# Antibody Fv designs against a DUF2283 domain-containing protein

Target sequence: MIETVLDRENINNYLTLAKVIKTLPKQNVWTAYDAEADVLYINFHQPPLIADDSELADDDTLIRYQNDKIIGITILNVSQRSESSGL

Starting Fv, with each chain numbered sequentially: VH: EVQLVESGGALVQPGRSLRLSCAASGFTSIVNIMHWVRQAPGKGLEWVSGIDEMGFITGYADSVKGRFTISRDNAKNSLYLQVNSLRAEDTALYYCVKQSAVKYSETRSAYVMAYWGQGTLVTVSS VL: DIVMTQFPLSLPVTPGEPASISCRSSQSLLLSNGNNRLDWYLQKPGQSPQLLIYLASNRLSGVPDRFSGSGSGTDFTLKISRVEAEDVGVYYCMQSLDGFTFGQGTRLEIK

Here is the predicted structure of the unmutated complex.
Amino acid sequence: MIETVLDRENINNYLTLAKVIKTLPKQNVWTAYDAEADVLYINFHQPPLIADDSELADDDTLIRYQNDKIIGITILNVSQRSESSGL
Amino acid sequence: EVQLVESGGALVQPGRSLRLSCAASGFTSIVNIMHWVRQAPGKGLEWVSGIDEMGFITGYADSVKGRFTISRDNAKNSLYLQVNSLRAEDTALYYCVKQSAVKYSETRSAYVMAYWGQGTLVTVSS
Amino acid sequence: DIVMTQFPLSLPVTPGEPASISCRSSQSLLLSNGNNRLDWYLQKPGQSPQLLIYLASNRLSGVPDRFSGSGSGTDFTLKISRVEAEDVGVYYCMQSLDGFTFGQGTRLEIK
């Protein structure tokens, strides 16, 4: 489905993302958003690795593991989160 | 309550194809990695294939690689297994399996194959 | 590939007596966090498999406390302290460190 045009607002959102990415300890990240579940998957590998364990890091935020190595972060209830997270 | 209902098993001749389906319902967890596990009559359990929540990562047992294709349709809460070039050794009861997160400490959960369907029987005979 | 071997393959028991089932892997299943990627299943006659024990020693909620798992690395044991008639079936260990591999099964029978 190609309905999205990169207007000024979308470009500004990607610029905001760029600033945040620069501050991250892992800058190579791959994301997939599941709109039905309202869940964001952030993966640290491409192709992504399948989890076998998770750790609750915050309400609605999970660290995913494979064989005790961190492979990503799962963020739940994305649309219900406060805009000003302070992170 | 989690329920998994498989269908599509049949008696077929070698070299033919089938599409197995699994209808899933009752999910209460975001962990949704799914698998197919089979059991030949009178034999043990054999993992066949697995697929991640988004359907991007798939894995296959060596015995079926290149012949079987796992897929999912999350809008229909369904899991599929396309089984091609069937052989006599593929005769088995095919289980749909869903992983669950099971808490084993205050902050840690293991992903385990906790939910199994009743299976759909594939018989490959000349 | 990791090979899983179970002993014994057939285990007749008298009700009320203990039972012990061994599982050996061809490679260590131990992770640096101390967990072993080994699970135990029971398949009762005519039923789908059900998970009993995960990460070698953790009982799944609802599993009776007469079931216990132990072991580490390559050698694992499932024990039933007092066998009941409902425990009849085939017991499988499964490794989940590299893919998924089941043992060949141990058939527990009441004699």

All structures and effects described here were computed, and none was measured.

## Heavy-chain I33R and Y104F, light-chain L31A and N33D

The predicted effect of these swaps on binding was strongly negative. The design had no reliable pose, so the parent stayed. In the parent, heavy-chain Ile33 packed against target Ile50 and Tyr104 hydrogen-bonded to target Asp53, while light-chain Leu31 and Asn33 met target Asn67 and Asp68. Removing a hydroxyl and placing an acid beside target Asp68 may both have contributed.

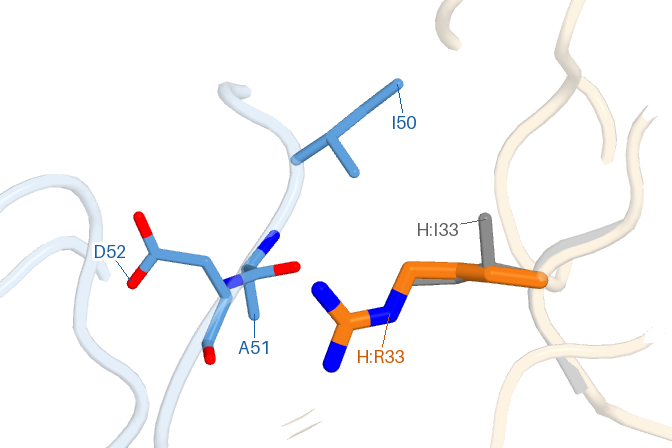
Heavy-chain I33R laid onto the parent's pose near target Ile50, Ala51 and Asp52, with the old side chain gray, the new one orange and target residues blue. Throughout, dashed lines are the polar contacts of just the one model drawn; the discussion ignores those that don't recur across predictions.

## Heavy-chain M54R, F56D and Y104H

The computed call on this trio was better, and it became the parent. In CDR-H2, Arg54 kept methionine's contact with target Tyr41 but not Asp34, and Asp56 gave up a marginal touch on target Ala32. His104 preserved the hydrogen bond to target Asp53. Elsewhere, heavy-chain Arg108 gained a salt bridge to target Asp68, and Tyr111 a hydrogen bond to target Ser54. These may explain the gain, though no swap was isolated.

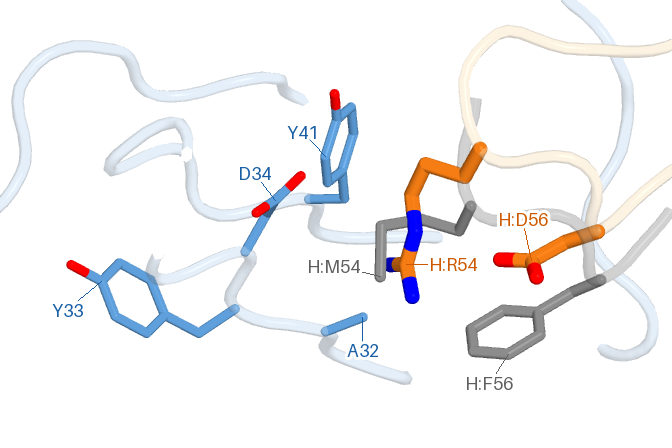
Heavy-chain M54R and F56D near target Ala32, Tyr33, Asp34 and Tyr41.

## Heavy-chain I30P, I57D and T107G

These swaps appeared highly detrimental to predicted binding. No dependable pose emerged, and they were dropped. Ile30 had packed on target Leu62 and Leu76, Ile57 had covered target Pro48, Leu49 and Ile50, and Thr107 had shared a backbone hydrogen bond with target Leu56. Aspartate probably suited that hydrophobic loop poorly, while proline and glycine could have disturbed the antibody's backbone.

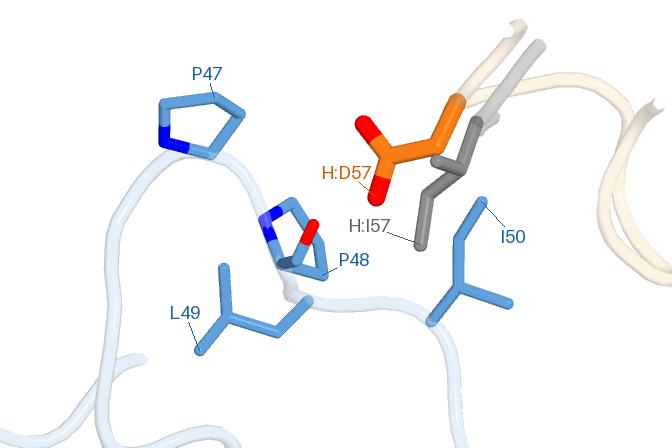
Heavy-chain I57D beside target Pro47 through Ile50.

## Heavy-chain D52Y, Q99Y and R108N

The modelled effect on binding was strongly negative, and the parent stayed. The pose was uncertain. In the parent, Arg108 formed salt bridges with target Asp53 and Asp68, which short, neutral asparagine cannot do. The tyrosines also added bulk at heavy-chain 52, which had touched target Ile50, and at 99, which had no steady contact.

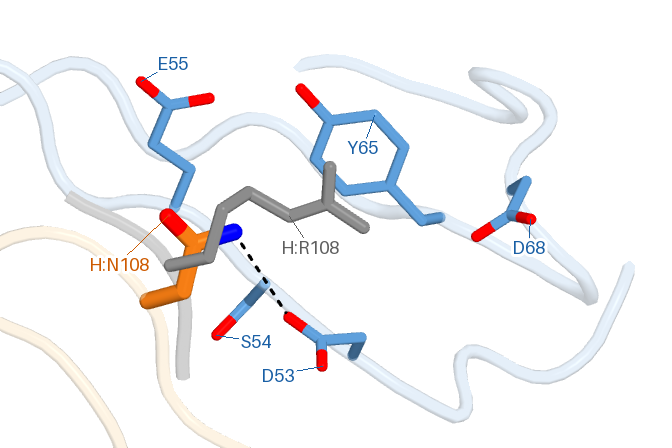
Heavy-chain R108N near target Asp53, Ser54, Glu55, Tyr65 and Asp68.

## Heavy-chain R54K and H104S, light-chain L97I

The predicted call on this set was far worse, and it was discarded. Heavy-chain Lys54 still met target Tyr41, and light-chain Ile97 kept its backbone bond to target Asn67 but lost the packing. Heavy-chain Ser104, perhaps too short, lost the hydrogen bond to target Asp53. Heavy-chain Ser109 gained a backbone bond to that aspartate, while Thr107 lost its bond to target Leu56.

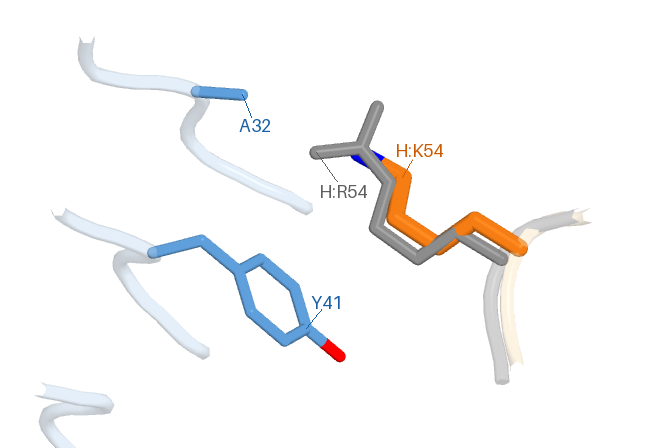
Heavy-chain R54K near target Ala32 and Tyr41.

## Heavy-chain D52V, T107E and S109H, light-chain S96H

This combination appeared very harmful to predicted binding and was not kept. It could not be placed confidently. Heavy-chain Thr107 and Ser109 had paired, backbone to backbone, with target Leu56 and Ser54. Larger side chains may have disrupted that pairing, particularly a glutamate near the acidic strand. Changes beside target Ile50 (heavy-chain 52) and Asn67 (light-chain 96) could also have mattered.

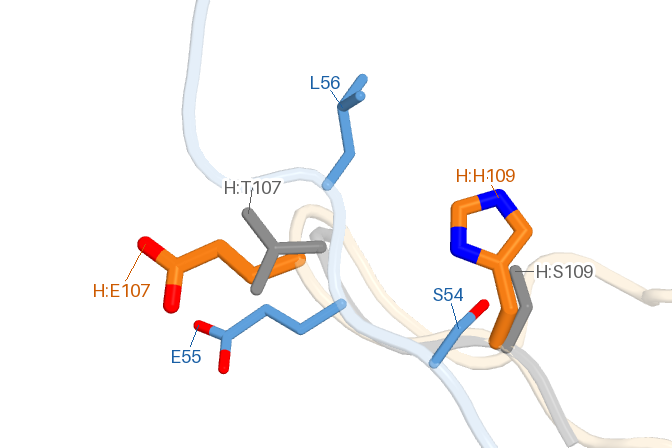
Heavy-chain T107E and S109H laid onto the parent's pose along target Ser54, Glu55 and Leu56.

## Heavy-chain Y111R

The predicted effect of Y111R on binding was strongly negative, so tyrosine stayed. This CDR-H3 residue had lain along target Ala51 through Ser54. Arginine kept the contacts with Ala51 and Asp52 but lost the Asp53 packing and both Ser54 contacts. Heavy-chain Ala110 gained a backbone bond to target Asp53, but Ile30 left target Leu76 and Arg54 left target Tyr41. The ring apparently mattered more here than complementary charge.

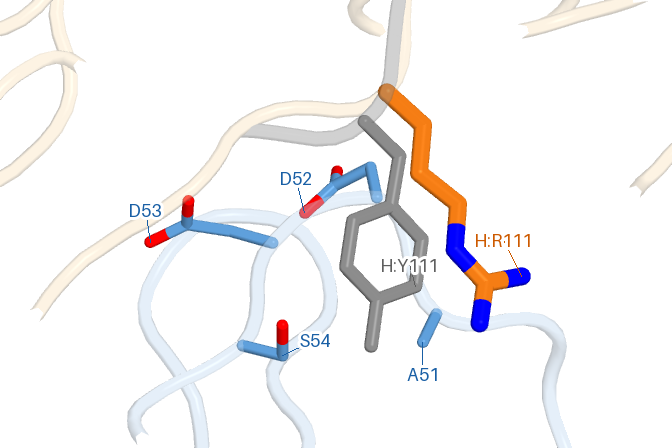
Heavy-chain Y111R along target Ala51 through Ser54.

## Heavy-chain D52L and Y111F, light-chain R37K

The computed call here was worse, and the parent stayed. Heavy-chain Phe111 retained the ring's packing but, lacking a hydroxyl, lost the hydrogen bond to target Ser54, a plausible cost. Heavy-chain Leu52 still touched target Ile50. Light-chain Lys37 exchanged arginine's packing on target Asp52 and bond to its backbone for a salt bridge, adding a hydrogen bond to target Asn67.

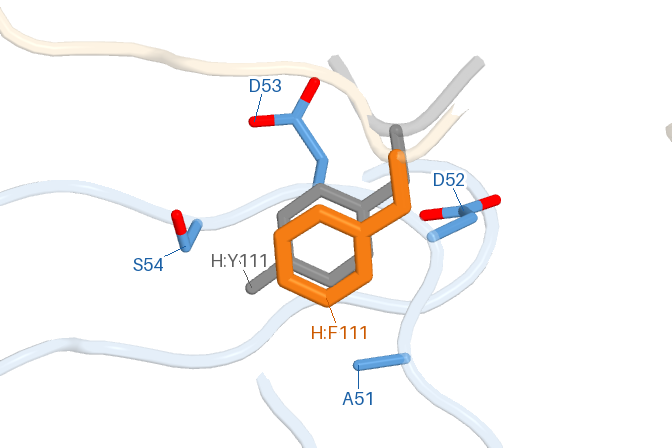
Heavy-chain Y111F along target Ala51 through Ser54.

## Light-chain R37Q

R37Q appeared highly detrimental to predicted binding and was dropped. Glutamine, in CDR-L1, hydrogen-bonded to target Asp52 but lost arginine's packing, and light-chain Asn33 lost its backbone bond to target Asp68. This suggested that the site needed positive charge beside the aspartate.

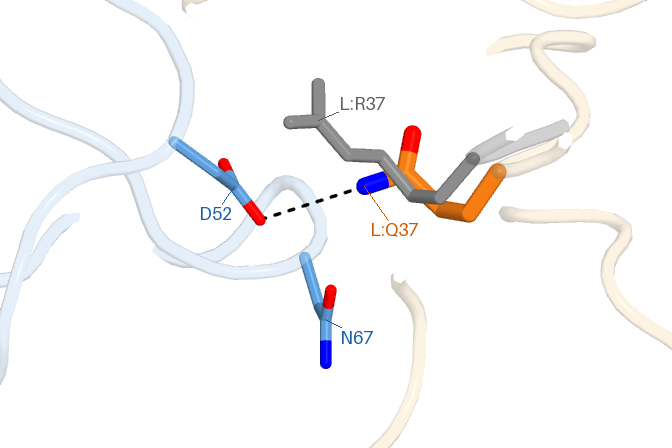
Light-chain R37Q near target Asp52 and Asn67.

## Heavy-chain I51L, H104N and Y111N

The modelled effect of the three swaps was strongly negative, and none was kept. No trustworthy pose was found. Ile51 had only grazed target Ile50, whereas His104 and Tyr111 had both packed on target Asp53. Two smaller amides probably covered that strand less well.

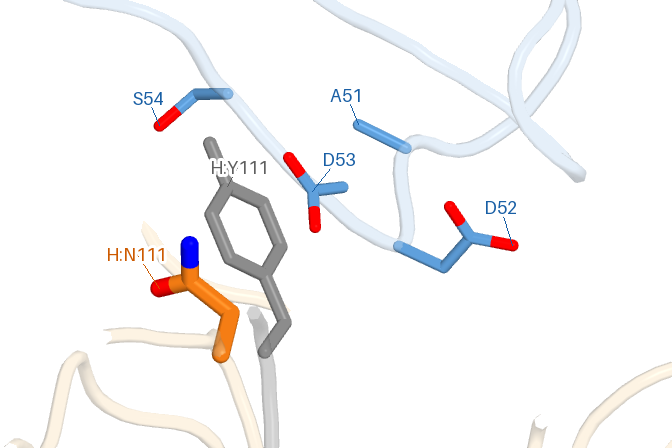
Heavy-chain Y111N laid onto the parent's pose beside target Ala51 through Ser54.

## Heavy-chain I57W

The predicted call on I57W was better, making this the new parent. Tryptophan kept the packing on target Leu49 and Ile50 but not Pro48, and heavy-chain Thr107 lost its backbone bond to target Leu56. Those contacts do not explain the gain, though a broad ring may cover the hydrophobic loop more effectively.

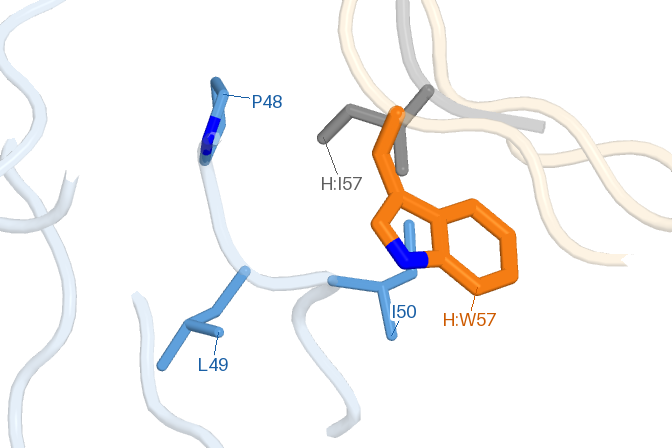
Heavy-chain I57W beside target Pro48, Leu49 and Ile50.

## Heavy-chain D52N, T58I and Q99F, light-chain R37K

These swaps appeared beneficial to predicted binding, and all were carried forward. Light-chain Lys37 formed a salt bridge with target Asp52, although light-chain Ser32 lost its hydrogen bond to target Asp68. Heavy-chain Asn52 and Ile58 made no steady target contact, and Phe99 newly brushed target Ile50 and Ala51. Removing an antibody acid near an acidic target may have helped.

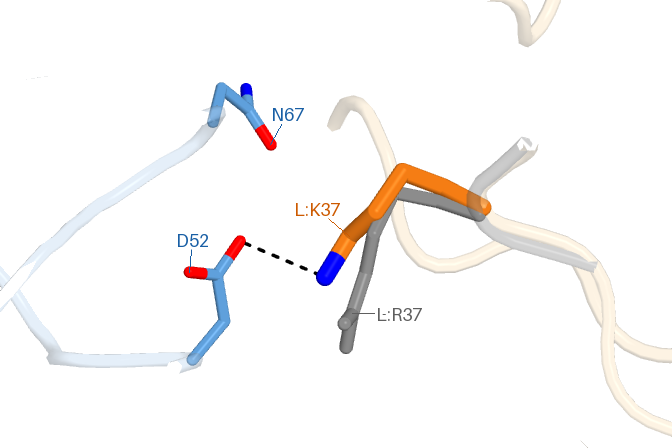
Light-chain R37K near target Asp52 and Asn67.

## Light-chain K37R

The computed effect of K37R on binding was about neutral, so lysine stayed. Arginine kept the salt bridge to target Asp52 and regained its packing and its bond to the backbone, while light-chain Ser32 again bonded to target Asp68. Either basic residue evidently served, so the preceding gain probably came from the heavy-chain swaps.

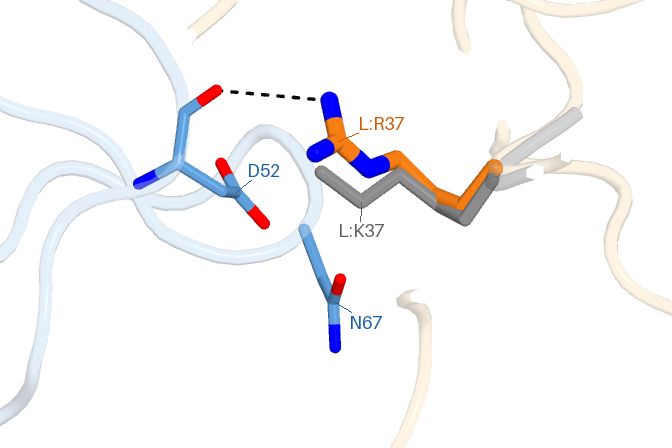
Light-chain K37R near target Asp52 and Asn67.

## Heavy-chain R54G and F99Q, light-chain L31F

The predicted call on this trio was far worse, and the parent stayed. Heavy-chain Gly54 lost the packing on target Tyr41, and Gln99 lost the faint contact with target Ile50 and Ala51. Light-chain Phe31 reached target Asp68 as well as Asn67, but Leu97 lost its backbone bond to target Asn67, possibly through crowding.

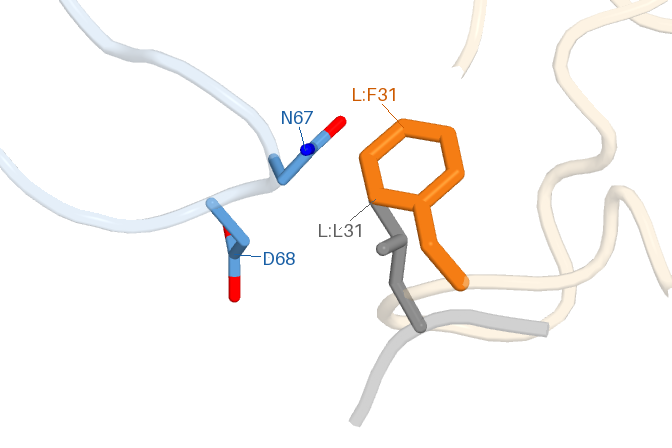
Light-chain L31F near target Asn67 and Asp68.

## Heavy-chain I33L and Y111N, light-chain S96Q and L97M

This set appeared very harmful to predicted binding and was discarded. Heavy-chain Asn111 bonded to the backbone of target Ala51 but lost target Asp53 and Ser54, echoing Y111R, and Trp57 left target Leu49. Heavy-chain Leu33 and light-chain Met97 kept their predecessors' contacts, while light-chain Gln96 only grazed the target. New hydrogen bonds from heavy-chain Ala110 and light-chain Lys37 apparently did not compensate.

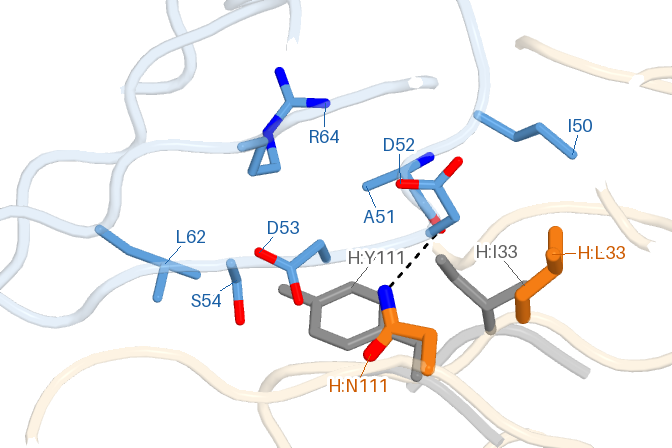
Heavy-chain Y111N and I33L near target Ile50 through Ser54, Leu62 and Arg64.

## What the predictions favor

The best design combined heavy-chain D52N, M54R, F56D, I57W, T58I, Q99F and Y104H with light-chain R37K. It had a confident modelled interface and was predicted to bind far better than the start.

Final sequence: VH: EVQLVESGGALVQPGRSLRLSCAASGFTSIVNIMHWVRQAPGKGLEWVSGINERGDWIGYADSVKGRFTISRDNAKNSLYLQVNSLRAEDTALYYCVKFSAVKHSETRSAYVMAYWGQGTLVTVSS VL: DIVMTQFPLSLPVTPGEPASISCRSSQSLLLSNGNNKLDWYLQKPGQSPQLLIYLASNRLSGVPDRFSGSGSGTDFTLKISRVEAEDVGVYYCMQSLDGFTFGQGTRLEIK

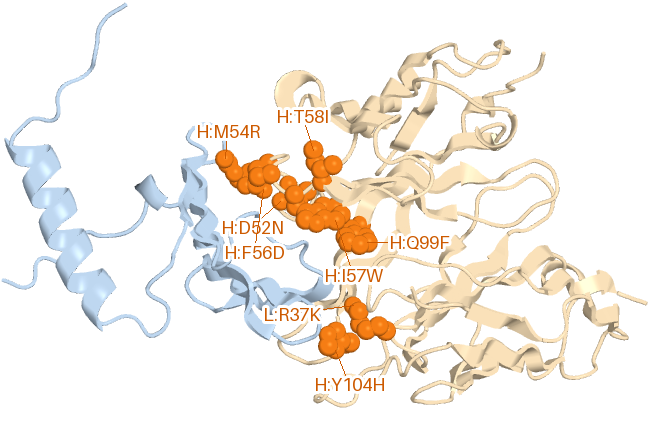
The final complex, with the target pale blue, the antibody pale orange and changed side chains as orange spheres.

Along the target's acidic strand, the predictions favored tyrosine at heavy-chain 111 and lysine or arginine at light-chain 37, the two preferences best supported by single swaps. Heavy-chain Arg108 bridged target Asp53 and Asp68, His104 hydrogen-bonded to target Asp53, and Ser109 paired with the strand's backbone.

On the hydrophobic side, they favored tryptophan at heavy-chain 57, which covered target Pro48 through Ile50 in the final model. Heavy-chain Ile33, Ile30 and Arg54 packed on target Ile50, Leu76 and Tyr41, respectively. Light-chain Leu31, Asn33 and Leu97 held target Asn67 and Asp68.

The predictions argued against losing the heavy-chain 111 ring or the light-chain 37 charge. Less certainly, since these swaps came in groups, they disfavored shrinking heavy-chain 104 or 108 and introducing acids at heavy-chain 57 or 107 or light-chain 33.